# Fitting a minibinder to a ROK domain protein

How do we cover a surface of hydrocarbon side chains and bare glycine backbone when charged groups line its edges? Burying nonpolar surface generally pays, while stripping water from a charge carries a cost. That is the problem our site poses, on a ROK domain protein from Leptospiraceae.

Here is the target: MVILTLGTGLGGGWVYQGKLFDGYKGSGMEAGHVTYLPNGPLCGCGQRGCTETYFSASGFLNRYQEKTGNSLNSAEEFFDRNRKGETVASILLNEGIEALAQLCRGLIHTINPEKIVFTGGLVYSWDLFGNSLKERIQELIFPIFRTYTQILPGGNISGTLGAAALCMENQE

And here is our 68-residue starting binder: MYRLDITVKKSKKSKKKRHASVEVSEEELSGFPGFSLEEKIEDVQDIIIVFLFMKYGYKNVEIKTTEL

Backbone model:
């Protein structure tokens, strides 16, 4: 399973048979820093056009400010403007969906995961982007993969994750 | 209700063995689209594994799940 975490940034990991794919020297995968457009927005990593700059809370808020001159207070406000049909918010979301779909295409074609599961706070707005994302991925991948990889929202286990974090921090 | 017993083995990022015991409810598991309870539990375990890696750099994580 590949897990993509849609939060302040775009993170992820690959778990195979209950074990994290940790890569060479345990560096894992940096899915959010796979380039979508080489001439895209400046990323916090120092490169341009990382997928994270297109589909993350910070990415949406930065691009919204750059396009309109106005700052939003949160990703929730960005998605509320999408629900109200604001043209700029819809354009930015659709650009984000394309970037995320291209990342998923790359993952499907390189490692052929059984499923890609989305977690993190932006998944609360899955109804706005999930169907469009799935449709776009289907268009982009080789036909043989169209029945293989499932594209799924994760359930809400934020309480369980918070409890795990507290337990780990209390053992320092 | 299910108890997840999480063990983090020693590594460069975790200089000592760590343990957490947390719970996930059947209600929380129902939010996952898997066909079986076993598939949903595996998805929760995998999400926790990636979460601990992203937050703390923990790479050697094992999870055992027990029905309460």
């Amino acid at each position: 399973m590949v897990i993509l975490t849609l939060g302040t940034g775009l993170g992820g990991g690959w778990v195979y048979q209950g074990k994290l794919f940790d890569g060479y020297k345990g560096s894992g995968m940096e899915a959010g820093h796979v380039t979508y457009l080489p001439n895209g927005p400046l990323c916090g990593c120092g490169q341009r056009g990382c997928t994270e700059t297109y589909f993350s809370a910070s990415g949406f808020l930065n691009r919204y400010q750059e396009k309109t001159g106005n700052s939003l207070n949160s990703a929730e406000e960005f998605f509320d403007r999408n629900r109200k049909g604001e043209t700029v918010a819809s354009i930015l979301l659709n650009e984000g969906i394309e970037a995320l779909a291209q990342l998923c295409r790359g993952l499907i074609h390189t490692i052929n995961p059984e499923k890609i599961v989305f977690t993190g706070g932006l998944v609360y707005s899955w109804d706005l982007f999930g169907n469009s994302l799935k449709e776009r991925i289907q268009e982009l991948i080789f036909p043989i993969f169209r029945t293989y990889t499932q594209i799924l929202p994760g359930g809400n286990i934020s309480g369980t994750l918070g409890a795990a974090a507290l337990c780990m921090e209390n053992q320092e | 209700m299910y108890r997840l017993d999480i063990t983090v083995k020693k590594s460069k990022k975790s200089k000592k063995k760590r343990h957490a015991s947390v719970e996930v409810s059947e209600e929380e598991l129902s939010g996952f689209p898997g066909f079986s309870l076993e598939e949903k539990i595996e998805d929760v375990q995998d999400i926790i594994i990636v979460f601990l890696f992203m937050k703390y750099g923990y790479k050697n994580v094992e999870i055992k799940t027990t029905e309460l």

Every structure I describe, and every gain, loss or lack of change, is computed rather than measured. Each step alters the best binder so far, which I call the reference, and only an improvement is carried forward. Positions always refer to the binder; names such as T160 belong to the target unless I say otherwise.

## The polar contacts

We begin with E to R at position 28, where the first helix's glutamate hydrogen-bonds to T160. The replacement is predicted to be harmful. Arginine only grazes N156, so the lost hydrogen bond is the likely cost.

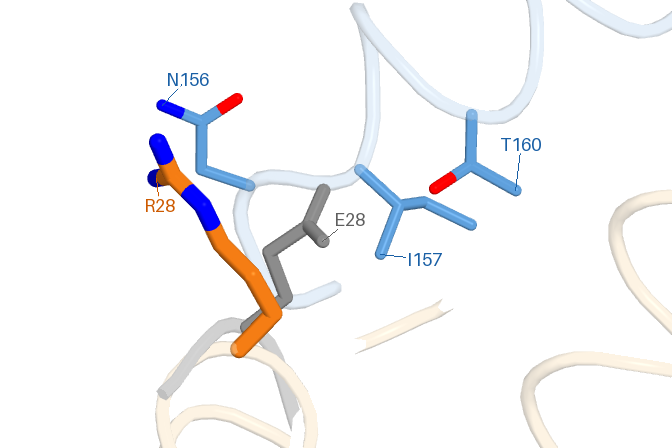
E to R at position 28 near N156, I157 and T160, with the old side chain gray, the new orange and target residues blue. Only one of the repeated predictions is pictured each time, with dashes for its possible hydrogen bonds; only those that persist from model to model count as bonds in the text.

Next comes D to R at position 43, on the second helix, where aspartate touches M1 and forms a salt bridge with K115. The calculation disfavors it. Arginine reaches M1, V117, L152 and the P153 backbone, but probably pays for bringing positive charge near K115.

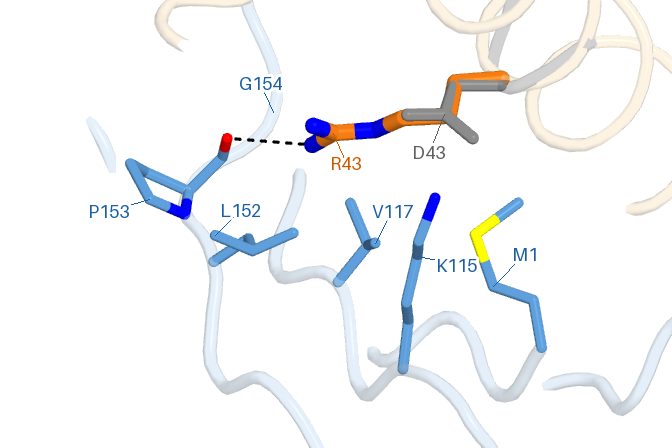
D to R at position 43, with M1, K115, V117, L152 and P153.

Now take K to R at position 59, a loop lysine that touches L20 and hydrogen-bonds to the G26 backbone. The predicted effect is neutral. Arginine keeps both contacts and adds D22, apparently doing much the same job.

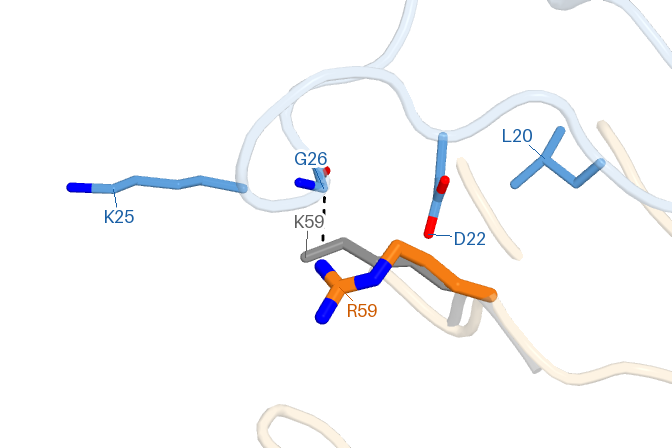
K to R at position 59, with L20, D22 and G26.

## The second helix and its flanks

This step combines R to K at position 18, M to E at position 54 and Y to F at position 56. The arginine, on the second strand, touches M168. On the helix, methionine meets T5 and G11, while tyrosine lies against A165, M168 and E169, hydrogen-bonding to E169 and the A165 backbone.

Together they are predicted to be beneficial, giving us a new reference. Lysine moves to Q171, glutamate hydrogen-bonds to T5 and the G12 backbone, and phenylalanine keeps tyrosine's packing without its hydrogen bonds. Glutamate may satisfy polar groups that methionine cannot, but we can't apportion the credit.

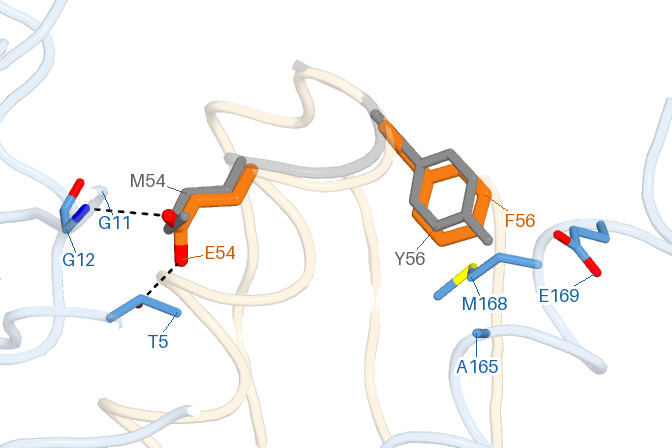
Y to F at position 56 and M to E at position 54, with T5, G12, A165, M168 and E169.

What about D to Y at position 43, where aspartate still meets M1 and pairs with K115? This is predicted to be deleterious. Tyrosine touches both, plus V117 and L152, and binder E39 takes over the salt bridge. Perhaps a rigid ring fits poorly here.

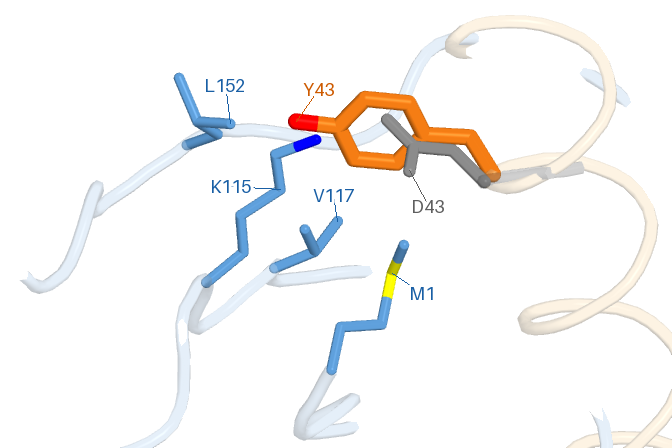
D to Y at position 43, with M1, K115, V117 and L152.

On the first strand we try V to F at position 8, where valine rests on M168. The calculation strongly disfavors it. Phenylalanine still touches M168, and binder V22 loses T160. Crowding is plausible, though the contacts don't explain so large a penalty.

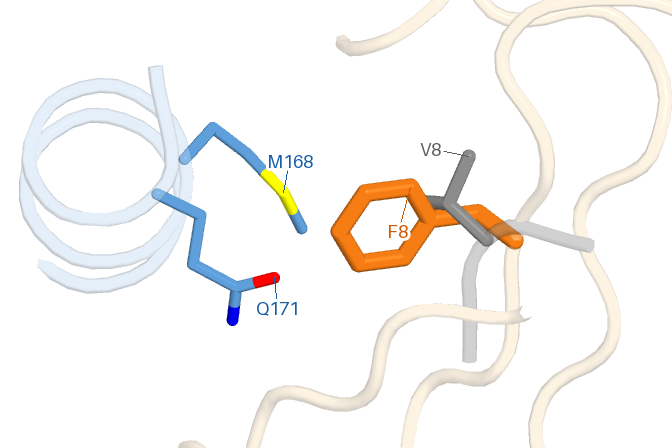
V to F at position 8, with M168 and Q171.

With G to E at position 31, we replace a first-helix glycine that just brushes G155. The change is predicted to be harmless. Glutamate gains a hydrogen bond to the N156 backbone, perhaps worth no more than its bonds to water.

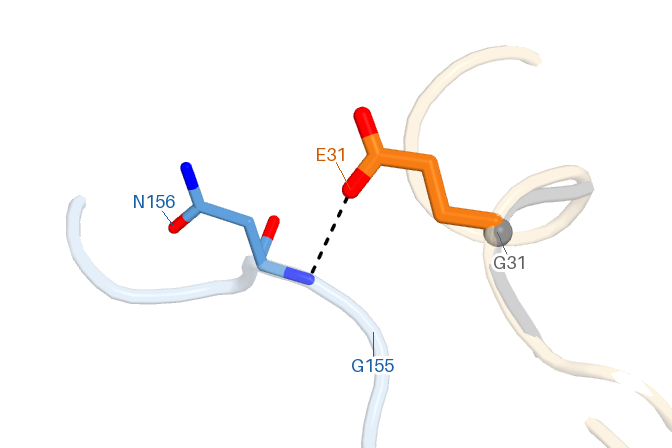
G to E at position 31, with G155 and N156.

Now comes D to M at position 43, again replacing the aspartate beside M1 and K115. This is predicted to be helpful, and it joins the reference. Methionine touches both without a salt bridge, while binder F35 gains K115 and binder E28 gains I157 and the T160 backbone. Set against arginine and tyrosine, this suggests a preference for a flexible, uncharged chain.

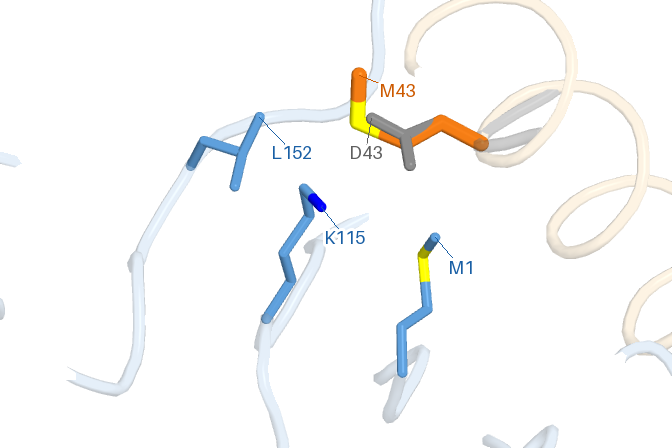
D to M at position 43, with M1, K115 and L152.

## The loops and the target helix around M168

On this reference we repeat K to R at position 59, where lysine holds the G26 backbone. Again the prediction is neutral. Arginine preserves that hydrogen bond and reaches D22, a contact that seems to add little.

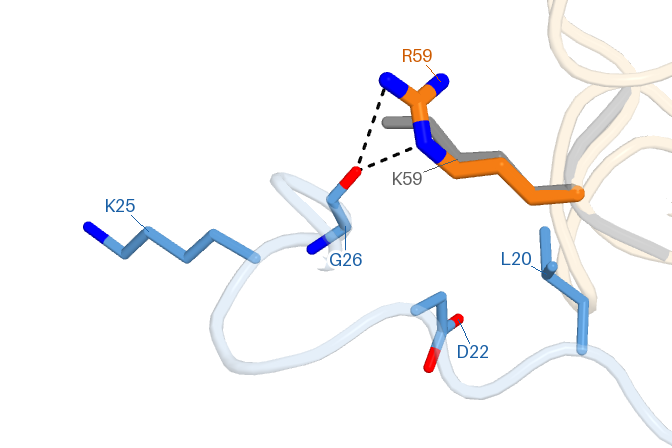
K to R at position 59, with D22, K25 and G26.

Next door is Y to F at position 58, whose tyrosine leans on M168. Removing the hydroxyl is predicted to be harmless. Phenylalanine keeps the contact, so the ring probably does the work.

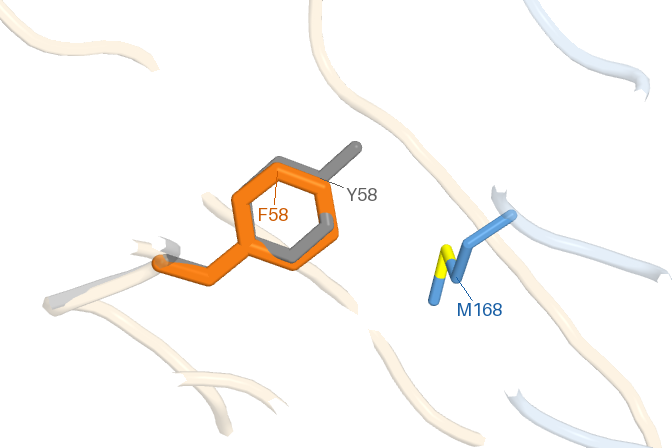
Y to F at position 58, with M168.

Consider F to V at position 51, where the second helix's phenylalanine spans L161 and A165. This step is disfavored by the calculation. Valine reaches only L161, presumably leaving nonpolar space unfilled.

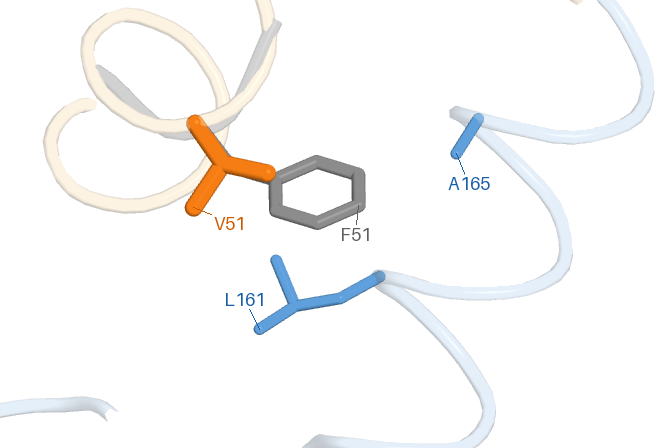
F to V at position 51, with L161 and A165.

We now combine E to I at position 23, K to N at position 55 and K to S at position 59. The old residues contact T160, A165 and G26, respectively. The calculation has no clear preference. Isoleucine keeps the T160 hydrogen bond, which uses the binder's backbone; asparagine finds no lasting partner, and serine touches D22. Both lysines look dispensable in this combination.

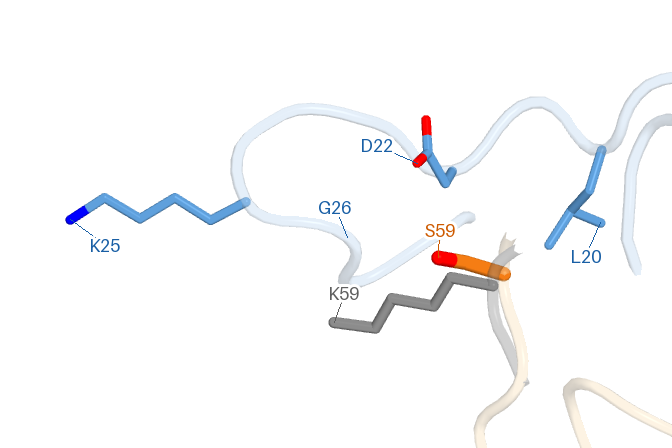
K to S at position 59, with D22, K25 and G26.

Then we make K to R at position 16, a loop lysine with no consistent hold on the target. It is predicted to be neutral. Arginine finds no hold either, which probably explains the indifference.

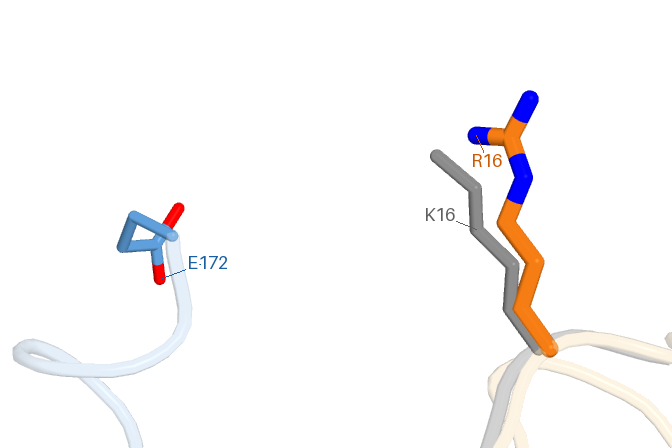
K to R at position 16, with E172.

How about F to L at position 56, where the ring covers A165, M168 and E169? The replacement is predicted to be harmless. Leucine covers the same residues, suggesting that aromaticity is optional here.

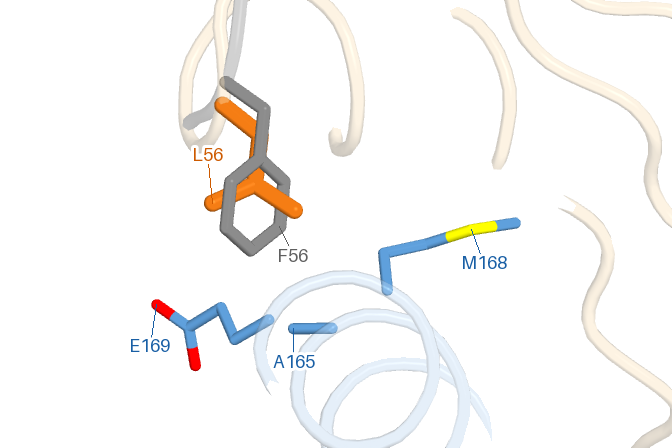
F to L at position 56, with A165, M168 and E169.

## The target's strands and neighboring surfaces

Here we join F to V at position 35, D to A at position 46 and E to Q at position 54. The loop phenylalanine touches K115, Q150 and L152; on the second helix, aspartate meets M1 and V15, and glutamate bonds to T5 and G12. The set is predicted to be neutral. Valine only skims Q150 and L152, alanine adds I3, and glutamine keeps just the T5 bond. Gains and losses may cancel.

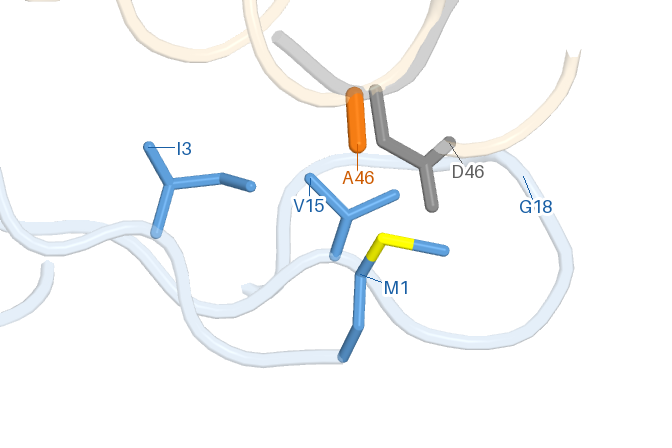
D to A at position 46, with M1, I3 and V15.

Another step combines V to F at position 22, F to L at position 53 and F to I at position 56. The strand valine sits on A163 and A164, the first phenylalanine on L20, and the second on A165, M168 and E169. The combination is predicted to be very harmful.

The new phenylalanine meets T160 and A164, leucine retains L20, and isoleucine keeps only M168. Binder E23 loses its backbone bond to T160, so added bulk may displace the strand, though no replacement is tested alone.

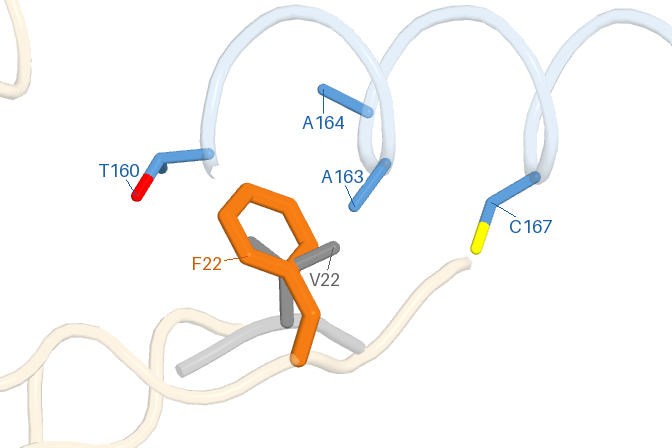
V to F at position 22, with T160, A163, A164 and C167.

Now take K to I at position 18, F to K at position 32 and I to E at position 49. Lysine touches Q171, the loop phenylalanine covers G154, G155 and I157, and the helix isoleucine meets V15 and L20. These are strongly disfavored by the calculation. Position 18 keeps Q171, the new lysine touches G154 and bonds to the P153 backbone, and glutamate hardly engages anything. Trading nonpolar packing for charges is a plausible shared cause.

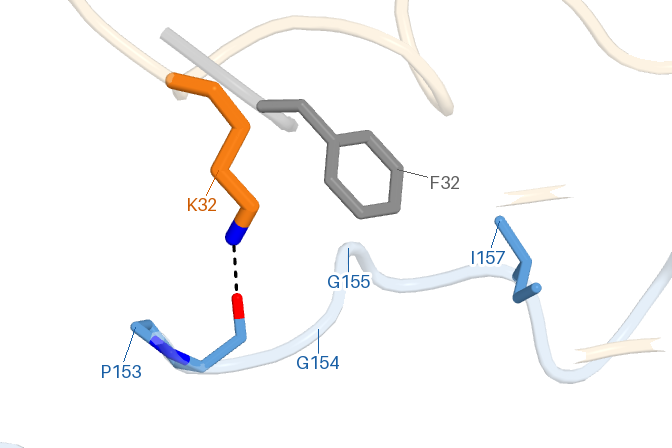
F to K at position 32, with P153, G154, G155 and I157.

We return to D to A at position 46, alone this time, removing the carboxylate beside M1 and V15. It is predicted to be beneficial and enters the reference. Alanine touches M1, I3 and V15, while binder M43 gains V117 and L152. A small, uncharged residue probably lets the helix settle against these nonpolar strands.

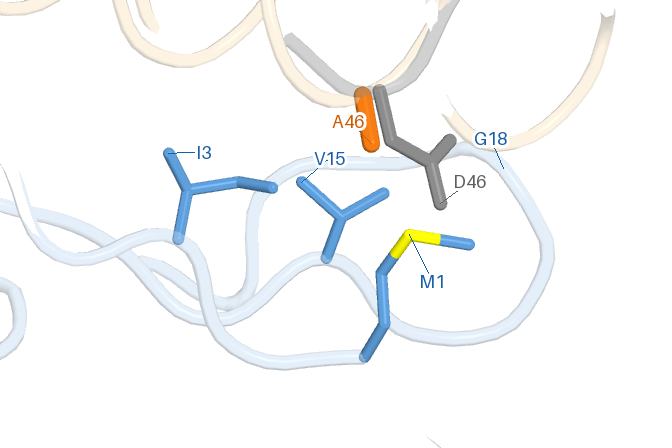
D to A at position 46, with M1, I3, V15 and G18.

From there we try V to I at position 44, A to Y at position 46 and F to H at position 56. Valine touches I157, alanine M1, I3 and V15, and phenylalanine A165, M168 and E169. The result is predicted to be deleterious. Isoleucine keeps I157, tyrosine trades I3 for a hydrogen bond to the G18 backbone, and histidine retains only E169. Lost nonpolar contact at position 46, 56 or both could be responsible.

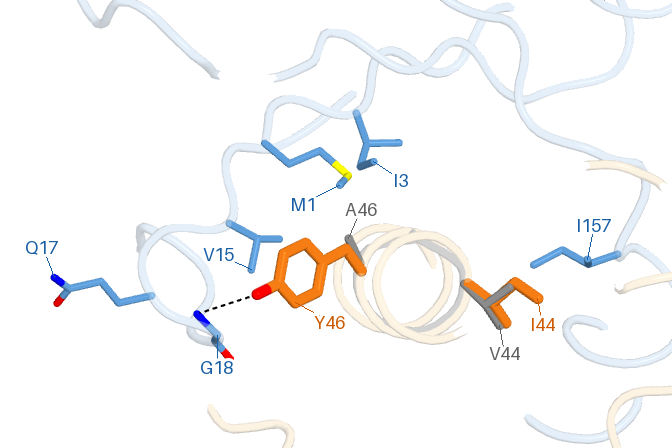
A to Y at position 46 and V to I at position 44, with M1, I3, V15, G18 and I157.

## The whole interface

The best design carries K at position 18, M at 43, A at 46, E at 54 and F at 56. The calculation strongly favors it over the start and predicts its interface with confidence.

Its sequence is: MYRLDITVKKSKKSKKKKHASVEVSEEELSGFPGFSLEEKIEMVQAIIIVFLFEKFGYKNVEIKTTEL

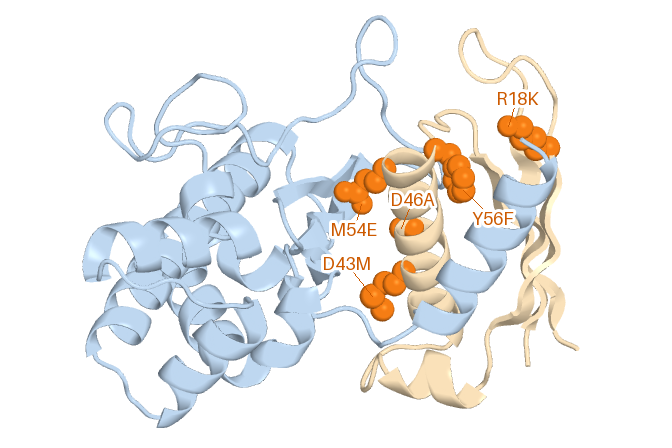
The final complex, with the target pale blue, the binder pale orange and side chains that differ from the start as orange spheres.

So what does this target want? The predictions favor a largely nonpolar helix face: flexible methionine at position 43, small alanine at 46, a large hydrophobe at 51, and phenylalanine or leucine at 56. Positions 47 and 50 also pack here, but are untested. Among polar contacts, they favor glutamate over arginine at position 28, beside T160; glutamate at 54, facing T5 and G12, has support only as part of a group. Positions 16, 31, 58 and 59 tolerate the replacements tried.

The predictions argue against arginine or tyrosine at position 43 and a bulky ring at 8. Less certainly, because these replacements come in groups, they favor keeping position 22 small and keeping charge away from positions 32 and 49.